# Sequence changes in a minibinder against actin-related protein 2/3 complex subunit 3

Target sequence: MPAYHSSLMDPDTKLIGNMALLPIRSQFKGPAPRETKDTDIVDEAIYYFKANVFFKNYEIKNEADRTLIYITLYISECLKKLQKCNSKSQGEKEMYTLGITNFPIPGEPGFPLNAIYAKPANKQEDEVMRAYLQQLRQETGLRLCEKVFDPQNDKPSKWWTCFVKRQFMNKSLSGPGQ

Starting binder sequence: ETLQEVFMKIFGLSEREVVLAQVLILFFDDLYEAERSGDKEREKELEKELQKAMKKADKEWRAAQ

Predicted structure:
Amino acid sequence: MPAYHSSLMDPDTKLIGNMALLPIRSQFKGPAPRETKDTDIVDEAIYYFKANVFFKNYEIKNEADRTLIYITLYISECLKKLQKCNSKSQGEKEMYTLGITNFPIPGEPGFPLNAIYAKPANKQEDEVMRAYLQQLRQETGLRLCEKVFDPQNDKPSKWWTCFVKRQFMNKSLSGPGQ
Amino acid sequence: ETLQEVFMKIFGLSEREVVLAQVLILFFDDLYEAERSGDKEREKELEKELQKAMKKADKEWRAAQ
């Protein structure tokens, strides 16, 4: 399956470090421009997650891909929490807490991809980057709860959680020759 | 460090487990559709093909070590 790249970069897109500061449709306050289109970078990251998350040799095409990858990293952390939830309501509470967690930003110890992301150029850019990444996390967590929880039983769907549990359809991913 | 290696760490997966997960992902759309439509015969067929594909991928991964 081919890897998917963001289609949202354009000549007028602003950058923070080497990430694109892309518009989003958001309920949360932050520095993201308002998106008027039907699809934003959060939608792309959610739609492409399963194709991209384990893709071998992913090559970054532009700064929008870095924003896409950041959200992909965050979706992975969300799924680790959500697979333990017993209801969508519980999931929403967990995602609220996770979204406002003080994760490291590019340039700081603990950020997993410092080799391919640029740190903010100054204190103003640092503040904007932190706020933008938090806004992305808050929006992603909210939307992910709508996708992950099965409306019939209010539990996390196996189509999202199987990688965290290392199982699918009673087959272990950890065992020999599943 | 590659992106795949970062995600392996996040999920606690070995390289072998990632290879098997990639095979599983190829079957997701078909399995989802079979389950939604209630086509039990198709679902069983897909599960057998998935097991065969995972065994093949595991064998090829082991041979490449």

All structures and all effects of sequence changes described here were predicted computationally, and none was measured.

## Leu13 to Phe

Predicted affinity fell when Leu13, in the loop after the binder's first helix, became Phe. The ring kept leucine's contacts with target Phe54 and Arg166 and also reached Phe163, but binder Phe11 lost Phe54. The larger side chain may have crowded its neighbour.

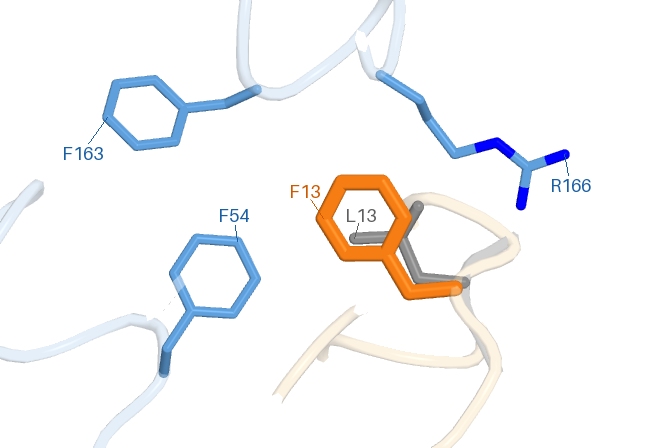
Leu13 to Phe beside target Phe54, Phe163 and Arg166, with the old side chain gray, the new one orange and target residues blue. The close-ups each come from a single predicted structure, whose polar contacts are dashed; only those that persist from model to model count as bonds in the text.

## Arg16 to Asn

Changing Arg16, in the second helix, to Asn left predicted affinity essentially unchanged. Arginine only grazed target residues Leu173 to Gly177, and asparagine grazed Gly175 and Gln178, so there was probably little to lose.

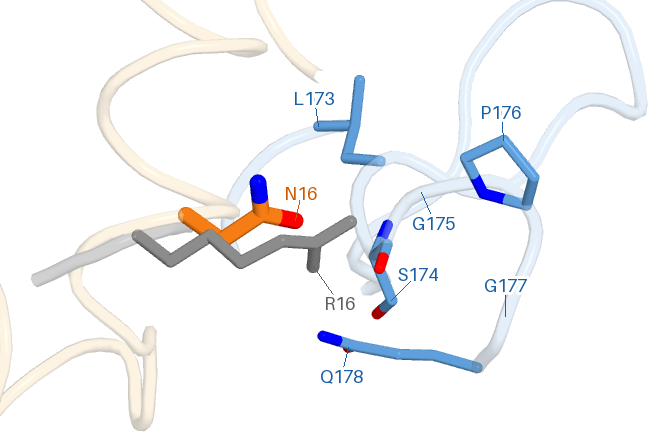
Arg16 to Asn with target residues Leu173 to Gln178.

## Phe7 to Leu and Phe28 to Tyr

This pair of edits was predicted to be tolerated. In the first helix, Leu7 retained target Val53 and Leu73 but gave up Phe54, Thr72 and Ser76. In the second, Tyr28 exchanged target Cys162 and Phe168 for Trp159, hydrogen bonding to its backbone. Gains and losses may have balanced.

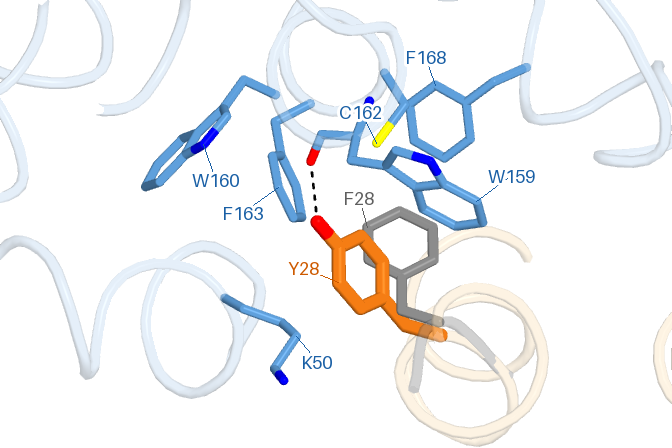
Phe28 to Tyr among target Lys50, Trp159, Trp160, Cys162, Phe163 and Phe168.

## Leu20 to Arg

With Arg replacing Leu20 in the second helix, the binder was predicted to bind about as well as before. Leucine had only brushed target Leu173, whereas arginine lay against Leu173 and Gln178 and hydrogen bonded to the Leu173 backbone. Contacts with this possibly flexible end of the target seemed to add little.

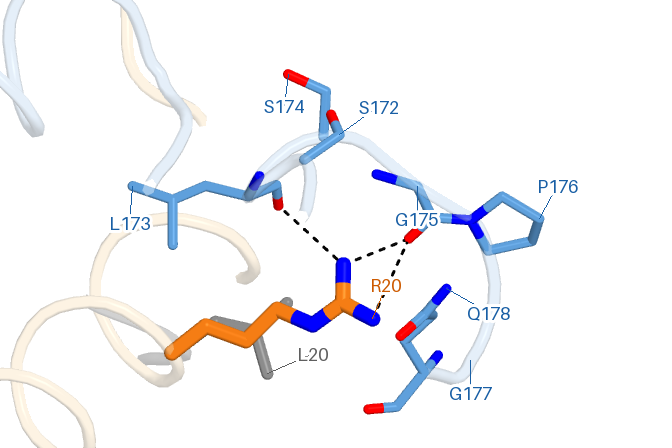
Leu20 to Arg with target residues Ser172 to Gln178.

## Ile10 to Gln and Arg16 to Gln

Predicted affinity held steady in this mutant. In the first helix, Ile10 had made a backbone hydrogen bond to target Lys80, and Gln10 bonded to Ser76 instead, perhaps an even exchange. Gln16 remained peripheral, just reaching target Gly175.

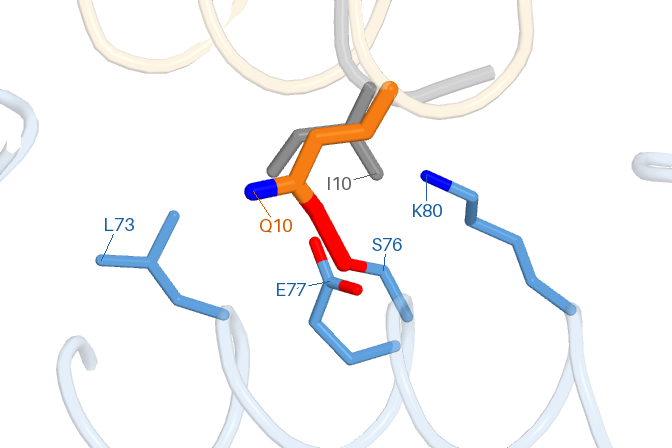
Ile10 to Gln beside target Leu73, Ser76, Glu77 and Lys80.

## Arg16 to Lys and Met54 to Asn

These edits were expected to give neither a stronger nor a weaker binder. Lys16 skimmed the target's tail much as arginine had. In the binder's third helix, Met54 had been marginally in contact with target Leu173, and Asn54 had no steady partner.

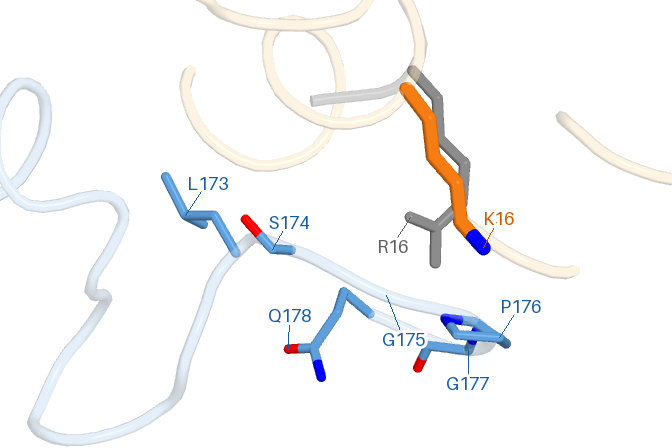
Arg16 to Lys with target residues Leu173 to Gln178.

## Leu20 to Lys and Glu35 to Met

This mutant, with both edits in the second helix, was predicted to bind worse. Lys20 gained a hydrogen bond to the backbone of target Gly175, while Met35 traded glutamate's salt bridge with target Lys158 for nonpolar contact with Trp159. Since a positive charge at position 20 had been tolerated, the lost salt bridge was the likelier cause, though it was not tested alone.

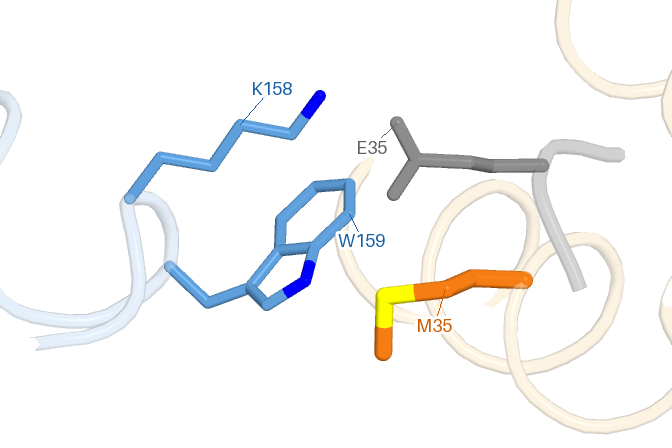
Glu35 to Met beside target Lys158 and Trp159.

## Val6 to Ala and Leu24 to Tyr

Together these edits had no clear effect on predicted affinity. Ala6, in the first helix, largely gave up valine's packing against target Pro112 and Leu113, and Tyr24, in the second, met target Phe168 as leucine had. New contacts from binder Ile10 and Phe11 may have compensated. The starting design was still the parent sequence.

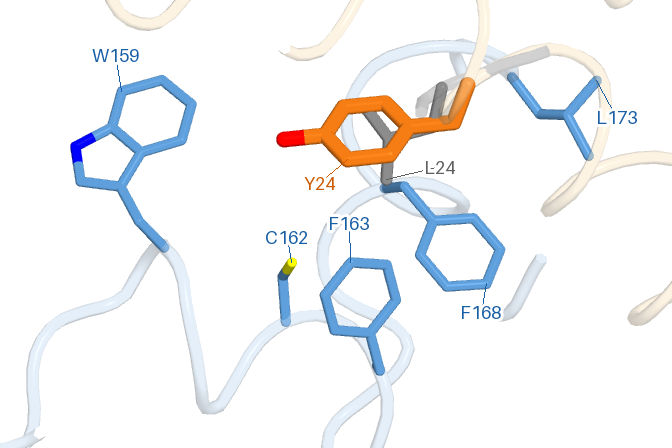
Leu24 to Tyr among target Trp159, Cys162, Phe163, Phe168 and Leu173.

## Ala21 to Met

Predicted affinity rose sharply when Ala21, in the second helix, became Met. Alanine had touched target Phe54 and Phe163, and methionine kept both while extending to Met169. Its long, flexible, nonpolar side chain plausibly filled space that a methyl group left empty.

The binder also shifted on the target, so the gain may not have been purely local. Binder Glu17 acquired packing against target Arg166 and Met169, and binder Leu20 against Leu173, while binder Leu24, Phe28 and Leu31 each lost a partner. This mutant became the parent sequence.

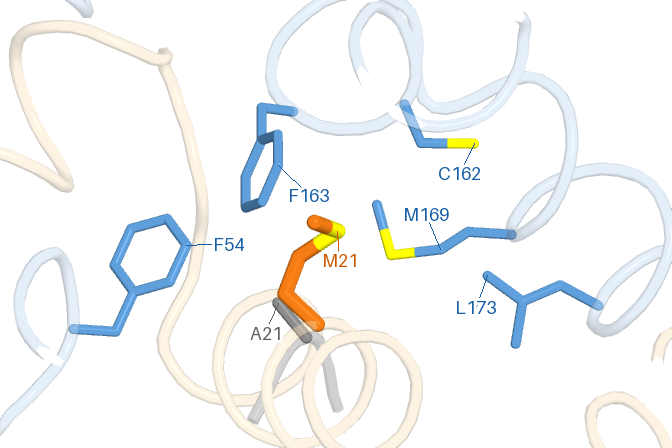
Ala21 to Met among target Phe54, Cys162, Phe163, Met169 and Leu173.

## Leu26 to Glu and Arg36 to Lys

These two second-helix edits were predicted to be severely damaging. Position 26 had only faint contact with target Met1 before and after. Arg36, however, had hydrogen bonded to the backbones of target Glu146 and Lys147, rested on Pro151 and bonded to Gln152 through its own backbone. Lys36 held none of these. Lysine preserves the charge but lacks arginine's array of hydrogen bond donors, which may explain the loss, although Glu26 could have contributed.

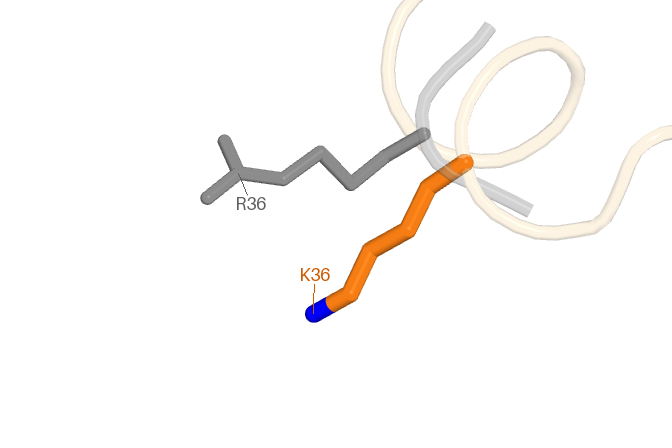
Arg36 to Lys, with the old binder laid onto the new pose and no target residue close enough to be drawn.

## Phe11 to Leu and Gln51 to Met

This mutant was expected to be a stronger binder, and it became the parent sequence. In the first helix, Leu11 kept target Phe54 and Ser76 but lost phenylalanine's contacts with Phe49, Phe163 and Val164 and its backbone bond to Arg166. In the third, Met51 kept glutamine's contact with target Phe168 and added Ser172. Methionine may suit that aromatic surface better, or leucine may have eased crowding, but neither edit was tested alone.

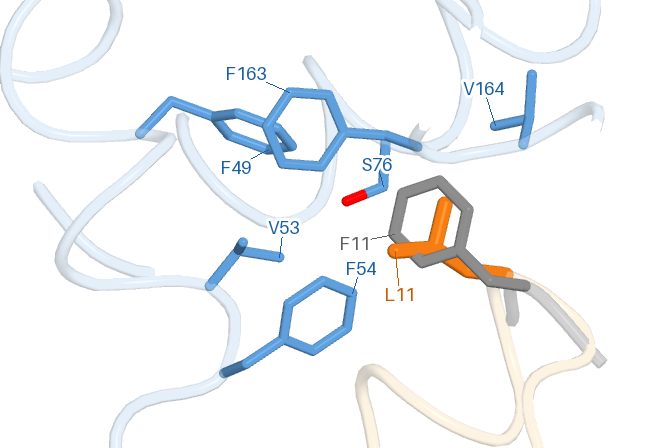
Phe11 to Leu among target Phe49, Val53, Phe54, Ser76, Phe163 and Val164.

## Leu3 to Ile

Isoleucine in place of Leu3, early in the first helix, was predicted to be tolerated but brought no gain. It kept target Tyr58 and Leu113 and exchanged Ile69 for Ile60 and Ile116. This hydrophobic patch apparently accepted either shape.

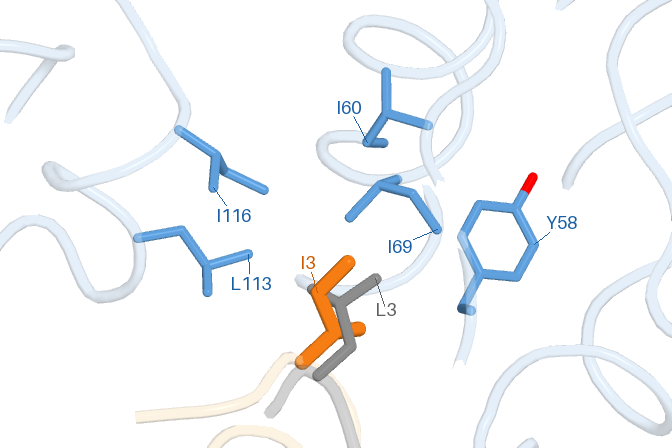
Leu3 to Ile among target Tyr58, Ile60, Ile69, Leu113 and Ile116.

## Ile10 to Val

Shortening Ile10 to Val lowered predicted affinity. Valine preserved the contact with target Ser76 and the backbone hydrogen bond to Lys80, and even added Glu77, so the contacts did not explain the decline. The longer glutamine had been tolerated in an earlier double mutant, hinting that reach mattered here.

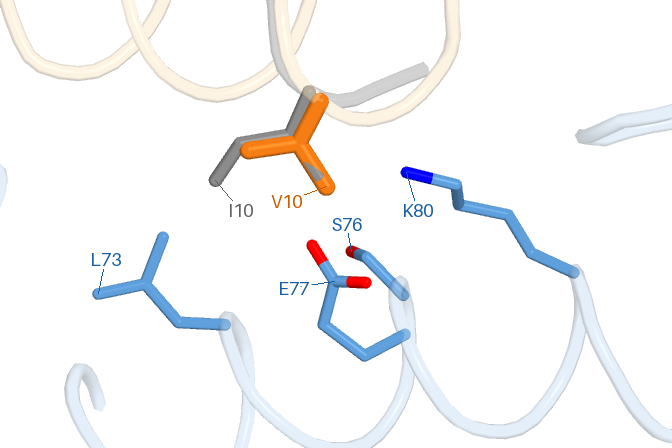
Ile10 to Val beside target Leu73, Ser76, Glu77 and Lys80.

## Leu31 to Phe and Glu47 to Lys

This mutant was predicted to bind far worse. Phe31, in the second helix, added target Phe168 and Met169 to leucine's contact with Trp159. In the third, Lys47 gave up glutamate's salt bridge with target Lys158 and its contact with Trp159, touching Met169 instead. Repulsion from Lys158 was a plausible cause, but the bulkier ring may also have disturbed the fit, as binder Leu24, Phe28 and Tyr32 all lost contacts.

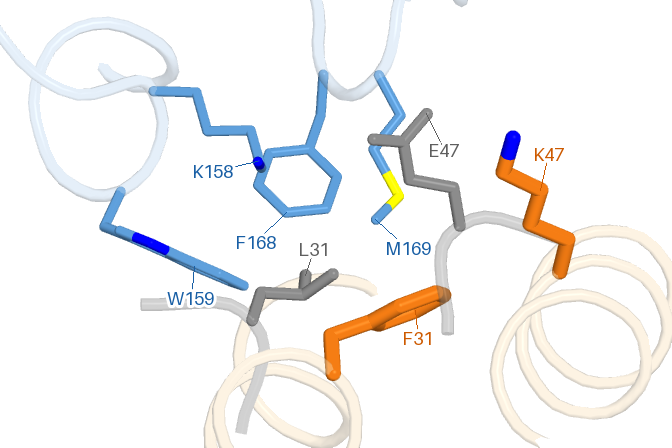
Leu31 to Phe and Glu47 to Lys with target Lys158, Trp159, Phe168 and Met169.

## Ile10 to Val and Gln22 to Arg

Predicted affinity fell with this pair. Val10 kept its backbone bond to target Lys80 but lost Ser76. Arg22, in the second helix, retained glutamine's hydrogen bond to the target Phe54 backbone and added contact with Lys56, while binder Gln4 lost its hold on Phe54. Val10 alone had been unfavorable, so it may have accounted for the result.

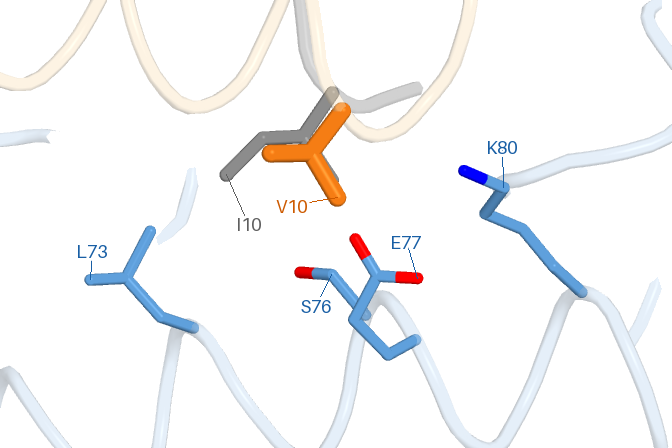
Ile10 to Val with target Leu73, Ser76, Glu77 and Lys80.

## Glu1 to Leu and Arg16 to Met

A much weaker binder was expected from these edits. Glu1, at the binder's N terminus, had brushed target Pro112, and Arg16 had lain against Leu173. Neither replacement made steady contact, and binder Gln4, Leu11 and Gln22 all lost interactions with target Phe54. Arg16 may have mattered more since the shift caused by Met21, but the edited residues' own contacts hardly explained so large a drop.

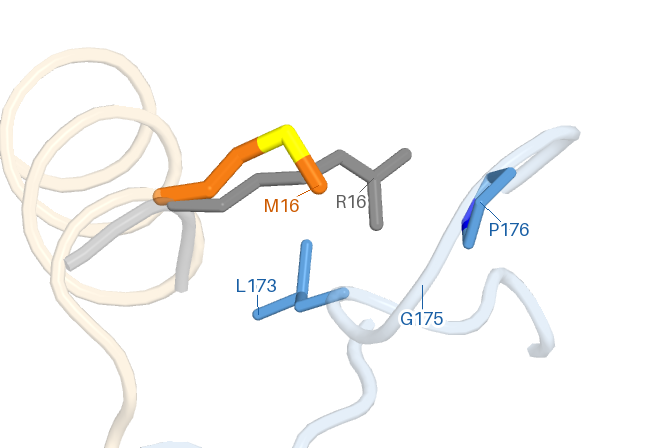
Arg16 to Met beside target Leu173, Gly175 and Pro176.

## Leu13 to Phe and Leu31 to Thr

This combination was predicted to be strongly damaging. Phe13 again added target Phe163, and Thr31 still touched Trp159, but binder Tyr32 lost target Ser157 and binder Glu35 lost its bond to the Lys158 backbone. Phe13 had been unfavorable in the starting design, and the smaller, more polar threonine may have compounded this by covering the tryptophan less well.

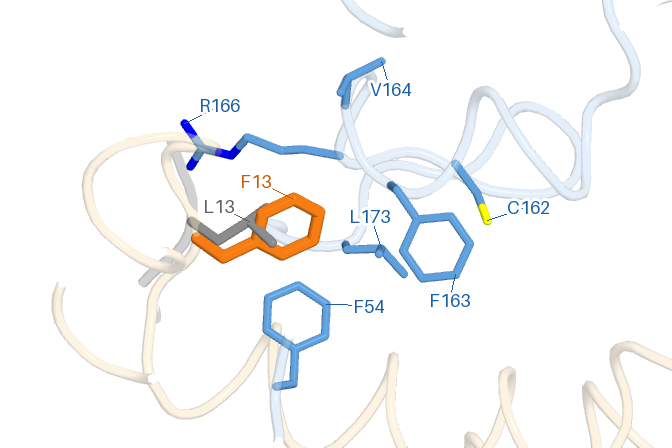
Leu13 to Phe among target Phe54, Cys162, Phe163, Val164, Arg166 and Leu173.

## The final design and the target's preferences

The best design carried Ala21 to Met, Phe11 to Leu and Gln51 to Met, and was predicted to bind far better than the starting design.

Final binder sequence: ETLQEVFMKILGLSEREVVLMQVLILFFDDLYEAERSGDKEREKELEKELMKAMKKADKEWRAAQ

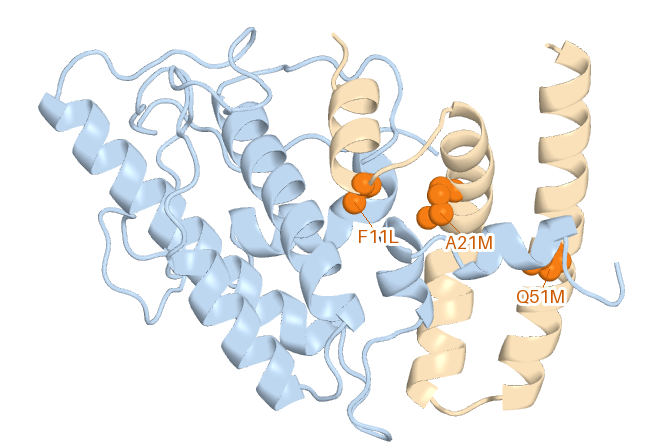
The final complex, with the target pale blue, the binder pale orange and side chains that differ from the start as orange spheres.

The predictions favored a hydrophobic core built around binder Met21, the only edit to give a gain on its own, against target Phe54, Cys162, Phe163 and Met169. Beside it, they favored Leu13 over Phe, and Leu11 together with Met51, which met target Phe168. Nonpolar binder residues covered the remaining patches: Leu or Ile at position 3 against target Tyr58 and Leu113, Phe7 against Val53 and Leu73, and Leu24, Phe28 and Leu31 against Trp159.

Around this core, the favored design placed hydrogen bonding and charged side chains. Binder Gln4 and Gln22 bonded to the target Phe54 backbone, and binder Arg36 to those of Glu146 and Lys147. Binder Glu17, Asp29 and Glu47 paired with target Arg166, Lys50 and Lys158 respectively, and binder Glu35 bonded to Ser157 and the Lys158 backbone.

The predictions argued against Phe13 and Val10 in the binder and, less certainly because those edits came in pairs, against replacing Arg36, Leu31, Glu35 or Glu47, or introducing Leu1 with Met16. Added contacts alone were a poor guide, since those made by Phe13 and Arg20 brought no predicted gain.